Interface variants of a nanobody designed against the NADH:ubiquinone oxidoreductase B8 subunit

The target was the NADH:ubiquinone oxidoreductase B8 subunit from Viridiplantae.

Target sequence: MAWRNSLSKSMQELRIHLCQTSAGSKGVRDFIVANYAEMKKANPHFPILIRECAGTEASLTARYDFGAEKSVNVQGATTGAVQQQLEQLILAGQSMPKSGE

Starting nanobody, numbered sequentially along the chain: EVQLVESGGGVVQPGGSLRLSCAASGFTIRNNPMYWYRQAAGIERELIASIRAGDGTDYADSVKGRFTISRDNSENTMYLQMNSLRAEDTGLYYCVKLVRVPYDDGYLELVWGQGTLVTVSS

The predicted pose of the binder on its target:
């Protein structure tokens, strides 16, 4: 997928928060299981941090340069909706100031 | 240490059946979501079946009605019953689990089995 190649170019880190057992995290769990290997293959040095937080709503957080962050709630989202939200985080990062430029 | 070991693959004619096993160690499968994937040559891995914490199941459209995921908590083993096999079902079959990394700040990692080969040919 073309969006996978853009991860490390648009952000410094992706954090994914989820519950391993809740229905509300099913979409994000399925997204990770379906995509993680290819995301790491396309971005071998890019941190993808998967955090378990019991009782919390599922979320994606991108960390950009200069300490900027953006988070989106993906509780109850389908796998496809999770991908769409990640693509939006990628697009947001493409318009942000970057260090080392 | 978490390990997943698949077995039960083999060669079968179209229309045949196979049952795959995924033996888990290092964690208890009870109430844990677990997954079956397959990979045909030259294609990305495909999620084909999952079992949720409450034992609800989900299937890819390509296998729905033909494949059944289940587990035996007393043997710590997940199964994939594959019926009405087709040539398109040929590939390596993997079981997969998200696992908490020991001594980490709540990080999870994907653990994959080595895969078991299913070949459907006449």
């Amino acid at each position: 997928m073309a969006w996978r190649n853009s991860l490390s170019k648009s952000m410094q880190e992706l954090r994914i928060h989820l519950c391993q057992t809740s229905a509300g995290s099913k979409g994000v769990r399925d997204f990770i299981v379906a995509n993680y290997a290819e995301m790491k293959k396309a971005n071998p040095h890019f941190p993808i941090l998967i955090r378990e937080c019991a009782g919390t709503e599922a979320s994606l957080t991108a960390r950009y340069d200069f300490g900027a962050e953006k988070s989106v709630n993906v509780q109850g989202a389908t796998t496809g909706a999770v991908q769409q939200q990640l693509e939006q985080l990628i697009l947001a990062g493409q318009s942000m100031p970057k260090s080392g430029e | 240490e978490v390990q997943l070991v698949e077995s039960g693959g083999g060669v079968v004619q179209p229309g045949g059946s196979l049952r795959l096993s995924c033996a888990a160690s290092g964690f208890t499968i009870r109430n844990n979501p677990m997954y079956w994937y397959r990979q045909a040559a030259g294609i990305e891995r495909e999620l084909i079946a999952s079992i949720r914490a409450g034992d609800g199941t989900d299937y890819a459209d390509s296998v729905k009605g033909r494949f059944t995921i289940s587990r035996d908590n007393s043997e710590n083993t997940m199964y994939l019953q594959m019926n009405s096999l087709r040539a398109e079902d040929t590939g390596l079959y993997y079981c997969v689990k998200l696992v908490r990394v020991p001594y980490d700040d709540g990080y999870l990692e994907l653990v994959w089995g080595q895969g078991t080969l299913v070949t459907v040919s006449s």

All structures and binding outcomes were predicted by computation, and none was measured.

1. The first variant changed Asp105 to Ser and Leu110 to Tyr in the binder's CDR3. Asp105 had made a backbone hydrogen bond to target Arg51, and Leu110 had rested against target Val33 and Tyr36. Predicted association was strongly disfavored relative to the starting nanobody, which remained the working design. No reliable pose emerged. Tyrosine may have crowded the target helix, but the two mutations were not separated.

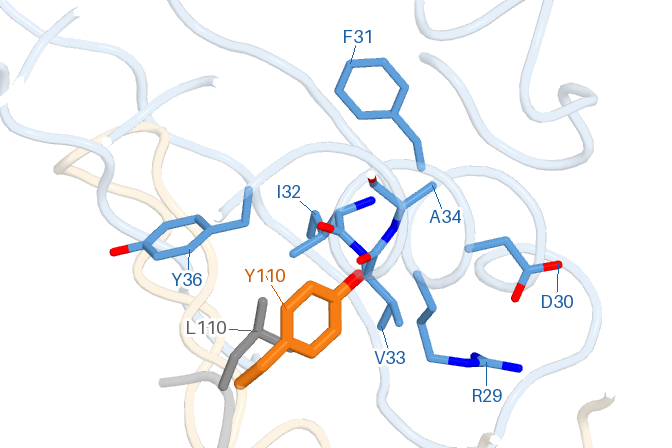
Leu110 to Tyr, overlaid on the earlier pose near target Ile32, Val33 and Tyr36, with the old side chain gray, the new one orange and target residues blue. Each close-up shows one of several predicted models, with close polar atoms joined by dashes; the description keeps to bonds found in a majority of the models.

2. Binder Leu110, against target Val33 and Tyr36, was changed to Ile alone. Predicted binding moved downward, and the variant could not be placed with confidence. Because isoleucine preserves size and hydrophobicity, leucine's shape probably mattered here.

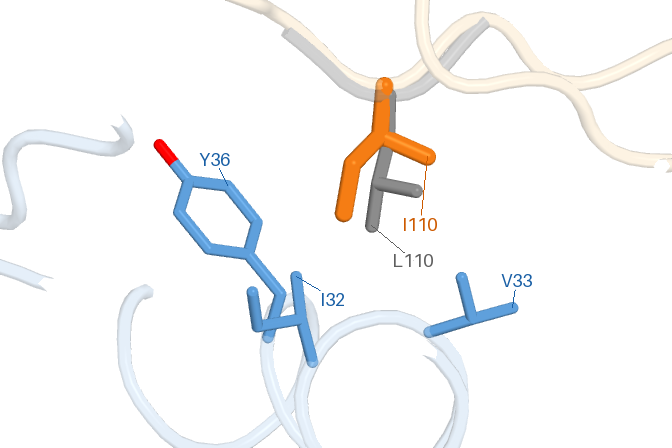
Leu110 to Ile beside target Ile32, Val33 and Tyr36.

3. Leu98 in CDR3, which lightly contacted target Gln20, Ile32 and Ile50, was changed to Thr. The variant was predicted to underperform the working design by a wide margin and had no dependable pose. Leucine's sparse contacts did not explain so large a loss, although it may have filled hydrophobic space or supported the loop.

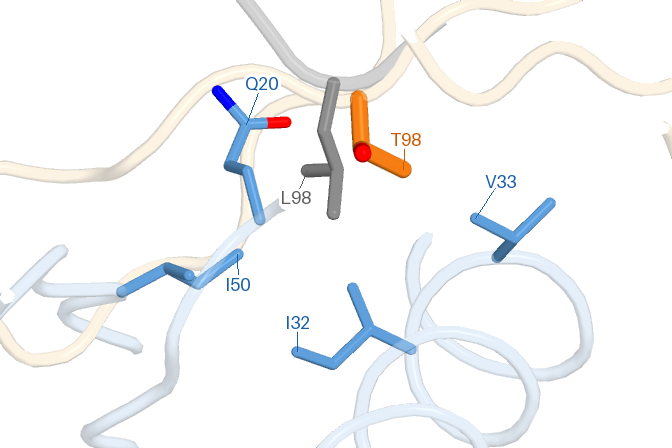
Leu98 to Thr, overlaid on the earlier pose near target Gln20, Ile32, Val33 and Ile50.

4. The same lightly contacting binder residue, Leu98, was changed to Asp. With aspartate in place, modelled engagement was far worse than for the working design. The binding geometry was uncertain, but burying a charge near target Ile32 and Ile50 would probably be costly.

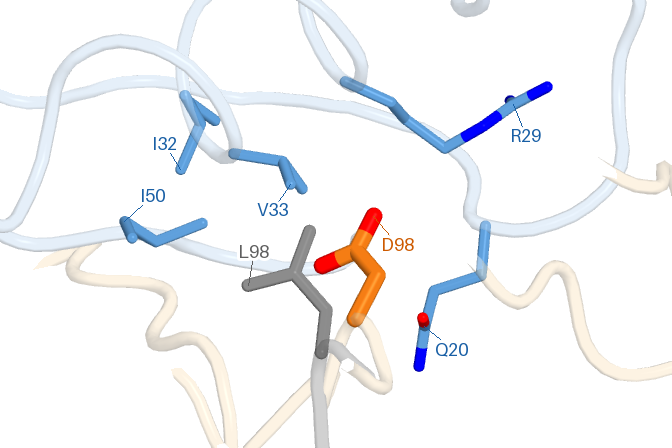
Leu98 to Asp, overlaid on the earlier pose near target Gln20, Arg29, Ile32 and Ile50.

5. Arg52 in CDR2, which lay against target Lys26, was changed to Gln. Carrying this mutation, the binder was greatly improved in predicted binding and became the working design. Gln52 kept the contact and formed a hydrogen bond to target Arg29. Binder Tyr35 gained packing against target Asp30, although binder Asp58 also came near that like charge. The neutral amide probably relieved repulsion from the two basic residues on the target helix.

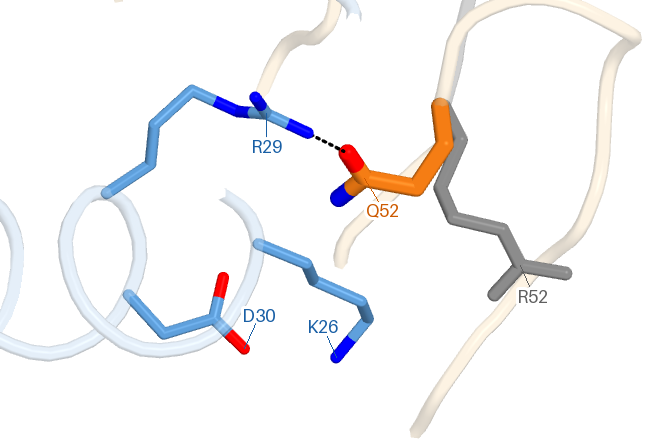
Arg52 to Gln beside target Lys26, Arg29 and Asp30.

6. Val101 to Ile and Tyr103 to Asp altered two CDR3 residues that had no persistent target contact. The target was expected to be bound about as well as by the working design, and neither mutation was carried forward. The new side chains also made no lasting contact, which probably explained the tolerance.

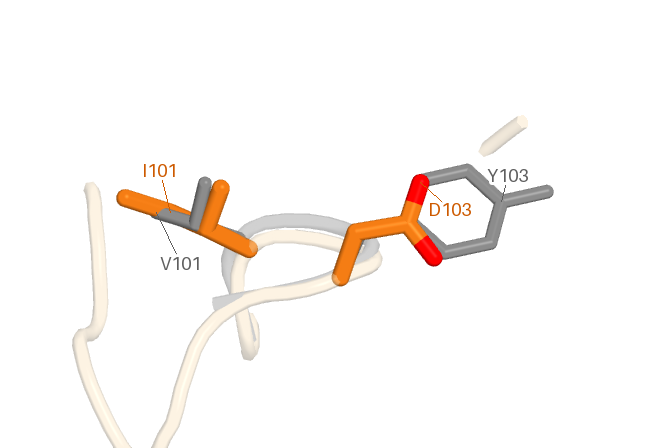
Val101 to Ile and Tyr103 to Asp, with no target residue near enough to be drawn.

7. Leu98 to Phe was combined with Leu110 to Tyr in CDR3. Leu98 had grazed target Leu18, Gln20, Arg29, Ile32 and Ile50, while Leu110 had packed against target Ile32, Val33 and Tyr36. Computed association was heavily disfavored relative to the working design, with no reliable pose. Either aromatic ring, or both, may have been too bulky.

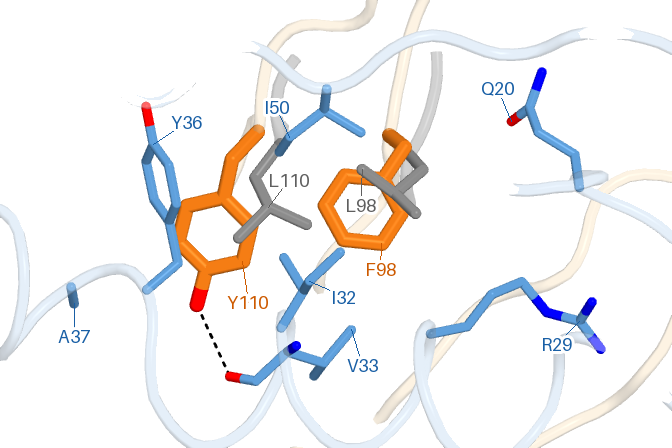
Leu98 to Phe and Leu110 to Tyr near target Arg29, Ile32, Val33, Tyr36 and Ile50.

8. Leu108 in CDR3 was changed to Gln. It had packed against target Leu18, Gln20, Ile50 and Glu52, with a main-chain hydrogen bond to Ile50. Predicted binding declined from that of the working design. Gln108 kept the main-chain bond and hydrogen-bonded to target Gln20, which exchanged its bond with binder Lys97 for one with the backbone of binder Leu98. Packing against target Leu18 disappeared, and the new polar contacts apparently did not compensate.

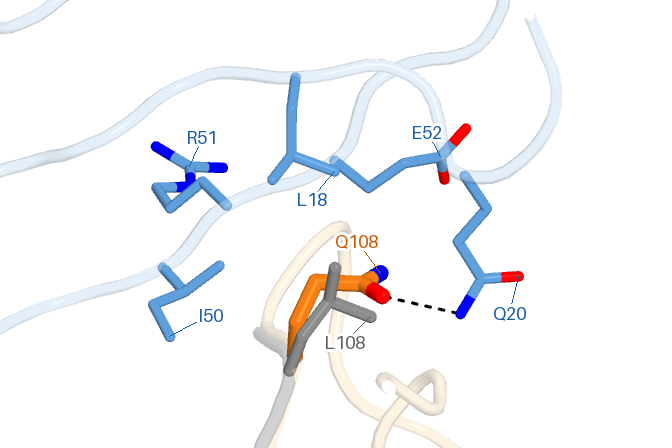
Leu108 to Gln among target Leu18, Gln20, Ile50, Arg51 and Glu52.

9. Arg100 in CDR3, which formed a salt bridge with target Glu52, was changed to Tyr. In the prediction, the variant fell far short of the working design. Tyr100 packed against the same glutamate and hydrogen-bonded to it, suggesting that a neutral contact could not replace the charge pairing.

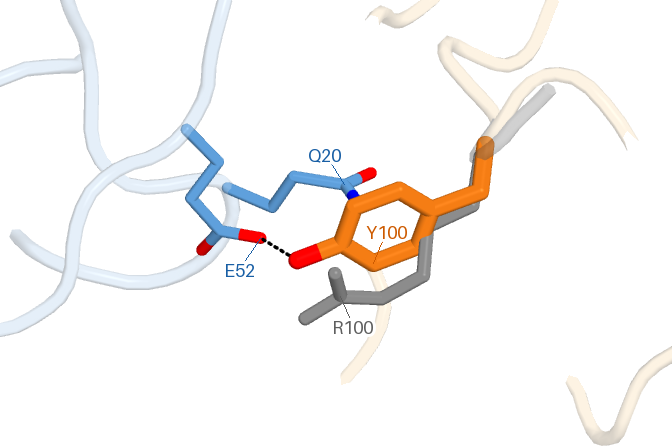
Arg100 to Tyr beside target Gln20 and Glu52.

10. Tyr35 to Phe in CDR1 was paired with Leu108 to Ser in CDR3. Tyr35 had hydrogen-bonded to target Asp30 and packed against it and Val33, while Leu108 had occupied the site around target Leu18 and Ile50. With both mutations in place, modelled engagement was much poorer than for the working design, and the pose was unresolved. Loss of either the tyrosine hydroxyl or the leucine's bulk could have contributed.

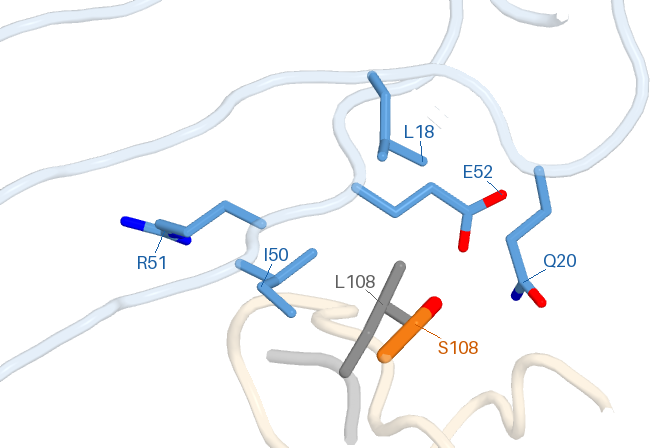
Leu108 to Ser, overlaid on the earlier pose near target Leu18, Gln20, Ile50 and Glu52.

11. Binder Leu108, seated among target Leu18, Gln20, Ile50 and Glu52, was changed to Tyr. This binder was severely impaired in predicted binding relative to the working design. Tyr108 kept the main-chain bond and hydrogen-bonded to target Glu52, but no longer packed against target Leu18 or Gln20. Binder Lys97 lost its hydrogen bond to target Gln20, and binder Arg100 lost its salt bridge. The ring probably fitted poorly and disturbed its neighbors.

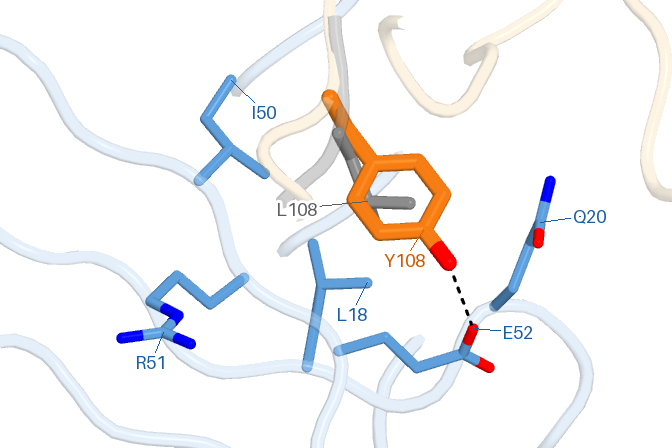
Leu108 to Tyr among target Leu18, Gln20, Ile50, Arg51 and Glu52.

12. Tyr107 to Trp and Leu108 to Ser altered adjacent CDR3 residues. Tyr107 had lain against target Leu49 and Arg51, and Leu108 against target Leu18, Gln20, Ile50 and Glu52. The target was expected to be bound less well than by the working design. Trp107 added contact with target Ile50, and binder Leu98 packed more extensively. However, Ser108 lacked the packing against target Leu18 and Gln20, and the binder's Lys97 hydrogen bond and Arg100 salt bridge were again lost. The added packing may have partly offset these losses.

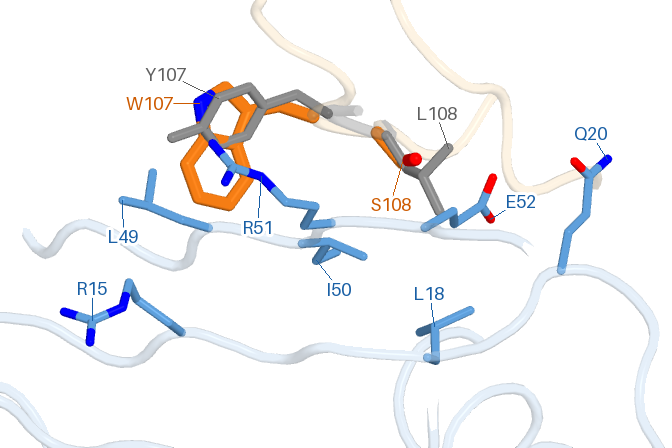
Tyr107 to Trp and Leu108 to Ser near target Leu18, Leu49, Ile50, Arg51 and Glu52.

13. Asn32 to Gln in CDR1 was combined with Asp105 to Pro in CDR3. Asn32 had made no consistent target contact, and Asp105 had made a backbone hydrogen bond to target Arg51. Predicted association was favored over that of the working design, and both mutations were carried forward. Gln32 only brushed target Gln20 and Thr21, and Pro105 had no stable contact, but binder Leu98 gained packing against target Leu18 and Arg29. Proline may have stiffened the loop, although neither mutation could be credited alone.

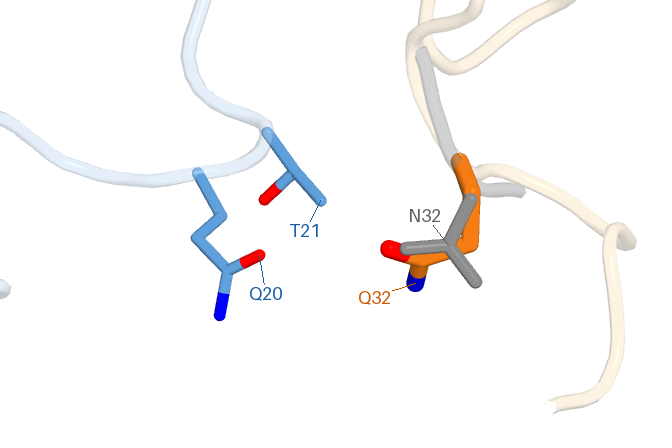
Asn32 to Gln beside target Gln20 and Thr21.

14. Tyr35 to Trp in CDR1 accompanied Leu98 to Ile in CDR3. Tyr35 had contacted target Asp30 and Val33, and Leu98 had contacted target Leu18, Arg29 and Ile50. Predicted binding moved upward, and this variant became the working design. Trp35 preserved the hydrogen bond to target Asp30, and both new side chains packed against target Arg29 and Val33. Binder Leu108 gained contact with target Arg51, while binder Leu110 lost its packing against target Val33. Together, the two mutations probably covered the helix more closely.

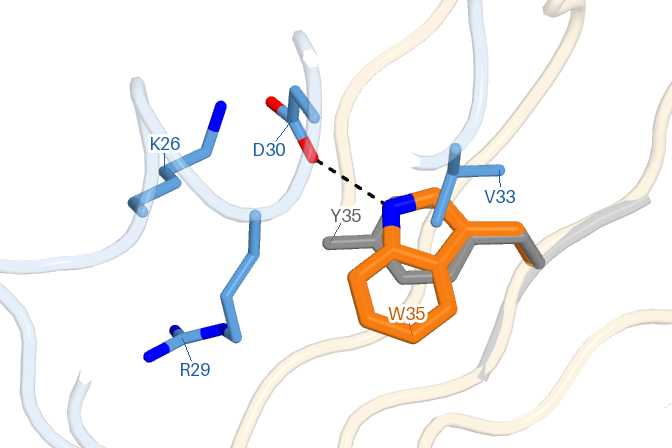
Tyr35 to Trp beside target Lys26, Arg29, Asp30 and Val33.

15. Pro33 to Asn in CDR1 was paired with Gly106 to Asn in CDR3. Pro33 had rested on target Gln20 and Thr21, and the Gly106 backbone had hydrogen-bonded to target Arg51 and Glu52. The variant was predicted to underperform the working design. Asn33 bonded to the backbone of target Gln20, but Asn106 only skimmed the target strand. Binder Gln52 lost its bond to target Arg29, and binder Ala53 its contact with target Thr21. Glycine may have allowed a close backbone approach, although its role was not isolated.

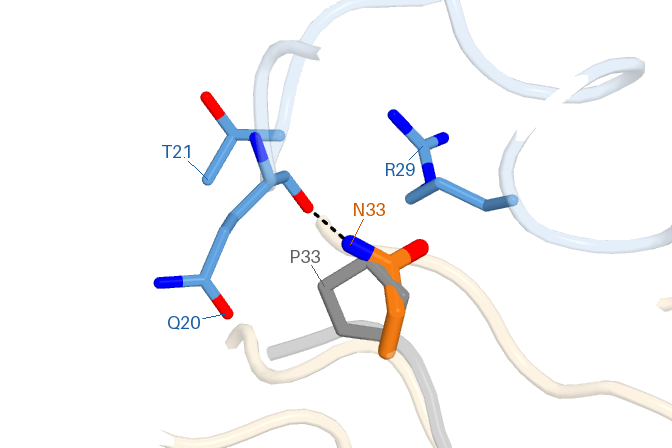
Pro33 to Asn near target Gln20, Thr21 and Arg29.

16. Binder Leu108, now touching target Leu18, Gln20, Ile50, Arg51 and Glu52, was changed to Ile. With isoleucine in place, computed engagement was far weaker than for the working design. Ile108 kept the main-chain bond but packed only against target Ile50 and Glu52. Binder Pro33, Glu44 and Arg45 also lost packing contacts, although binder Leu110 regained target Val33. Branching nearer the backbone probably kept the side chain from filling the site.

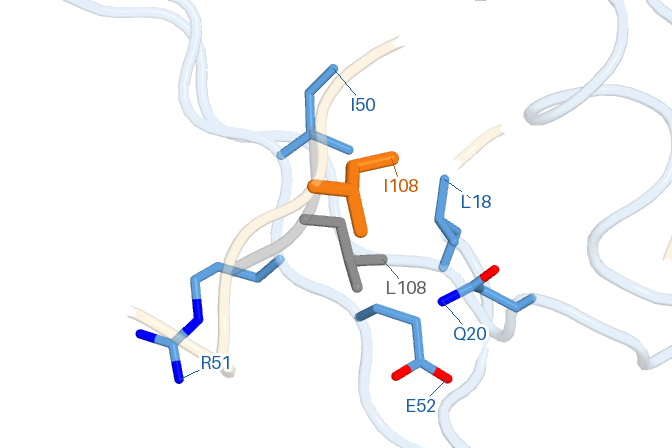
Leu108 to Ile among target Leu18, Gln20, Ile50, Arg51 and Glu52.

17. Ser50 to His in CDR2 was combined with Leu108 to Ile in CDR3. Binder Ser50 had made marginal contact with target Asp30, and Leu108 had filled the site around target Leu18 and Ile50. The target was expected to be bound far less well than by the working design, and no trustworthy pose emerged. Leu108 to Ile alone had already produced a large predicted loss, so the effect of histidine remained unclear.

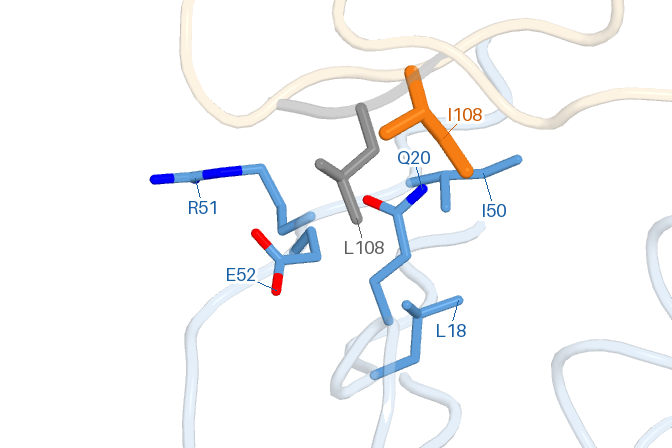
Leu108 to Ile near target Leu18, Gln20, Ile50 and Glu52.

The best design overall was variant 14, which was predicted to bind far better than the starting nanobody and had a confidently modelled interface. It carried Asn32 to Gln, Tyr35 to Trp, Arg52 to Gln, Leu98 to Ile and Asp105 to Pro.

Final sequence: EVQLVESGGGVVQPGGSLRLSCAASGFTIRNQPMWWYRQAAGIERELIASIQAGDGTDYADSVKGRFTISRDNSENTMYLQMNSLRAEDTGLYYCVKIVRVPYDPGYLELVWGQGTLVTVSS

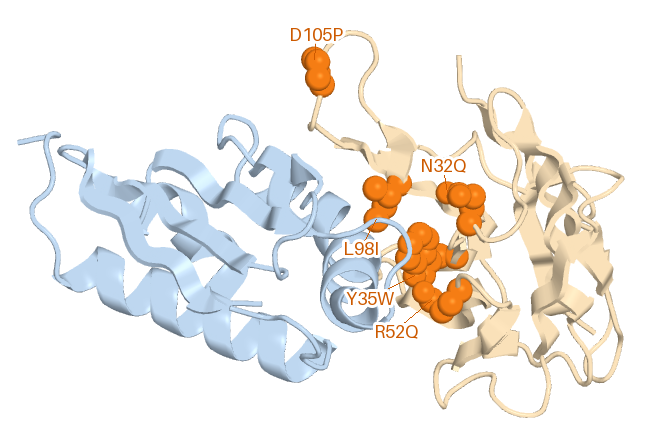
The final complex, with the target pale blue, the binder pale orange and the side chains that differ from the start as orange spheres.

Along the target strand from Leu49 to Glu52, the predictions favored backbone pairing through binder Gly106 and Leu108, aromatic packing from position 107, and a positive charge at position 100 opposite target Glu52. Leucine was preferred to every replacement tried at binder position 108, probably because it also reached target Leu18. On the target helix, they favored a neutral hydrogen-bonding residue at binder position 52, near target Lys26 and Arg29. The best designs also had an aromatic hydrogen-bond donor at binder position 35 facing target Asp30, leucine or isoleucine at 98, and leucine at 110. The predictions argued against arginine at binder position 52, small polar or acidic residues at 98, and loss of the charge at 100. Variants with aromatic rings at 98 or 110 also fared poorly, although these were tried only in combinations, and even isoleucine was disfavored at 108 and 110.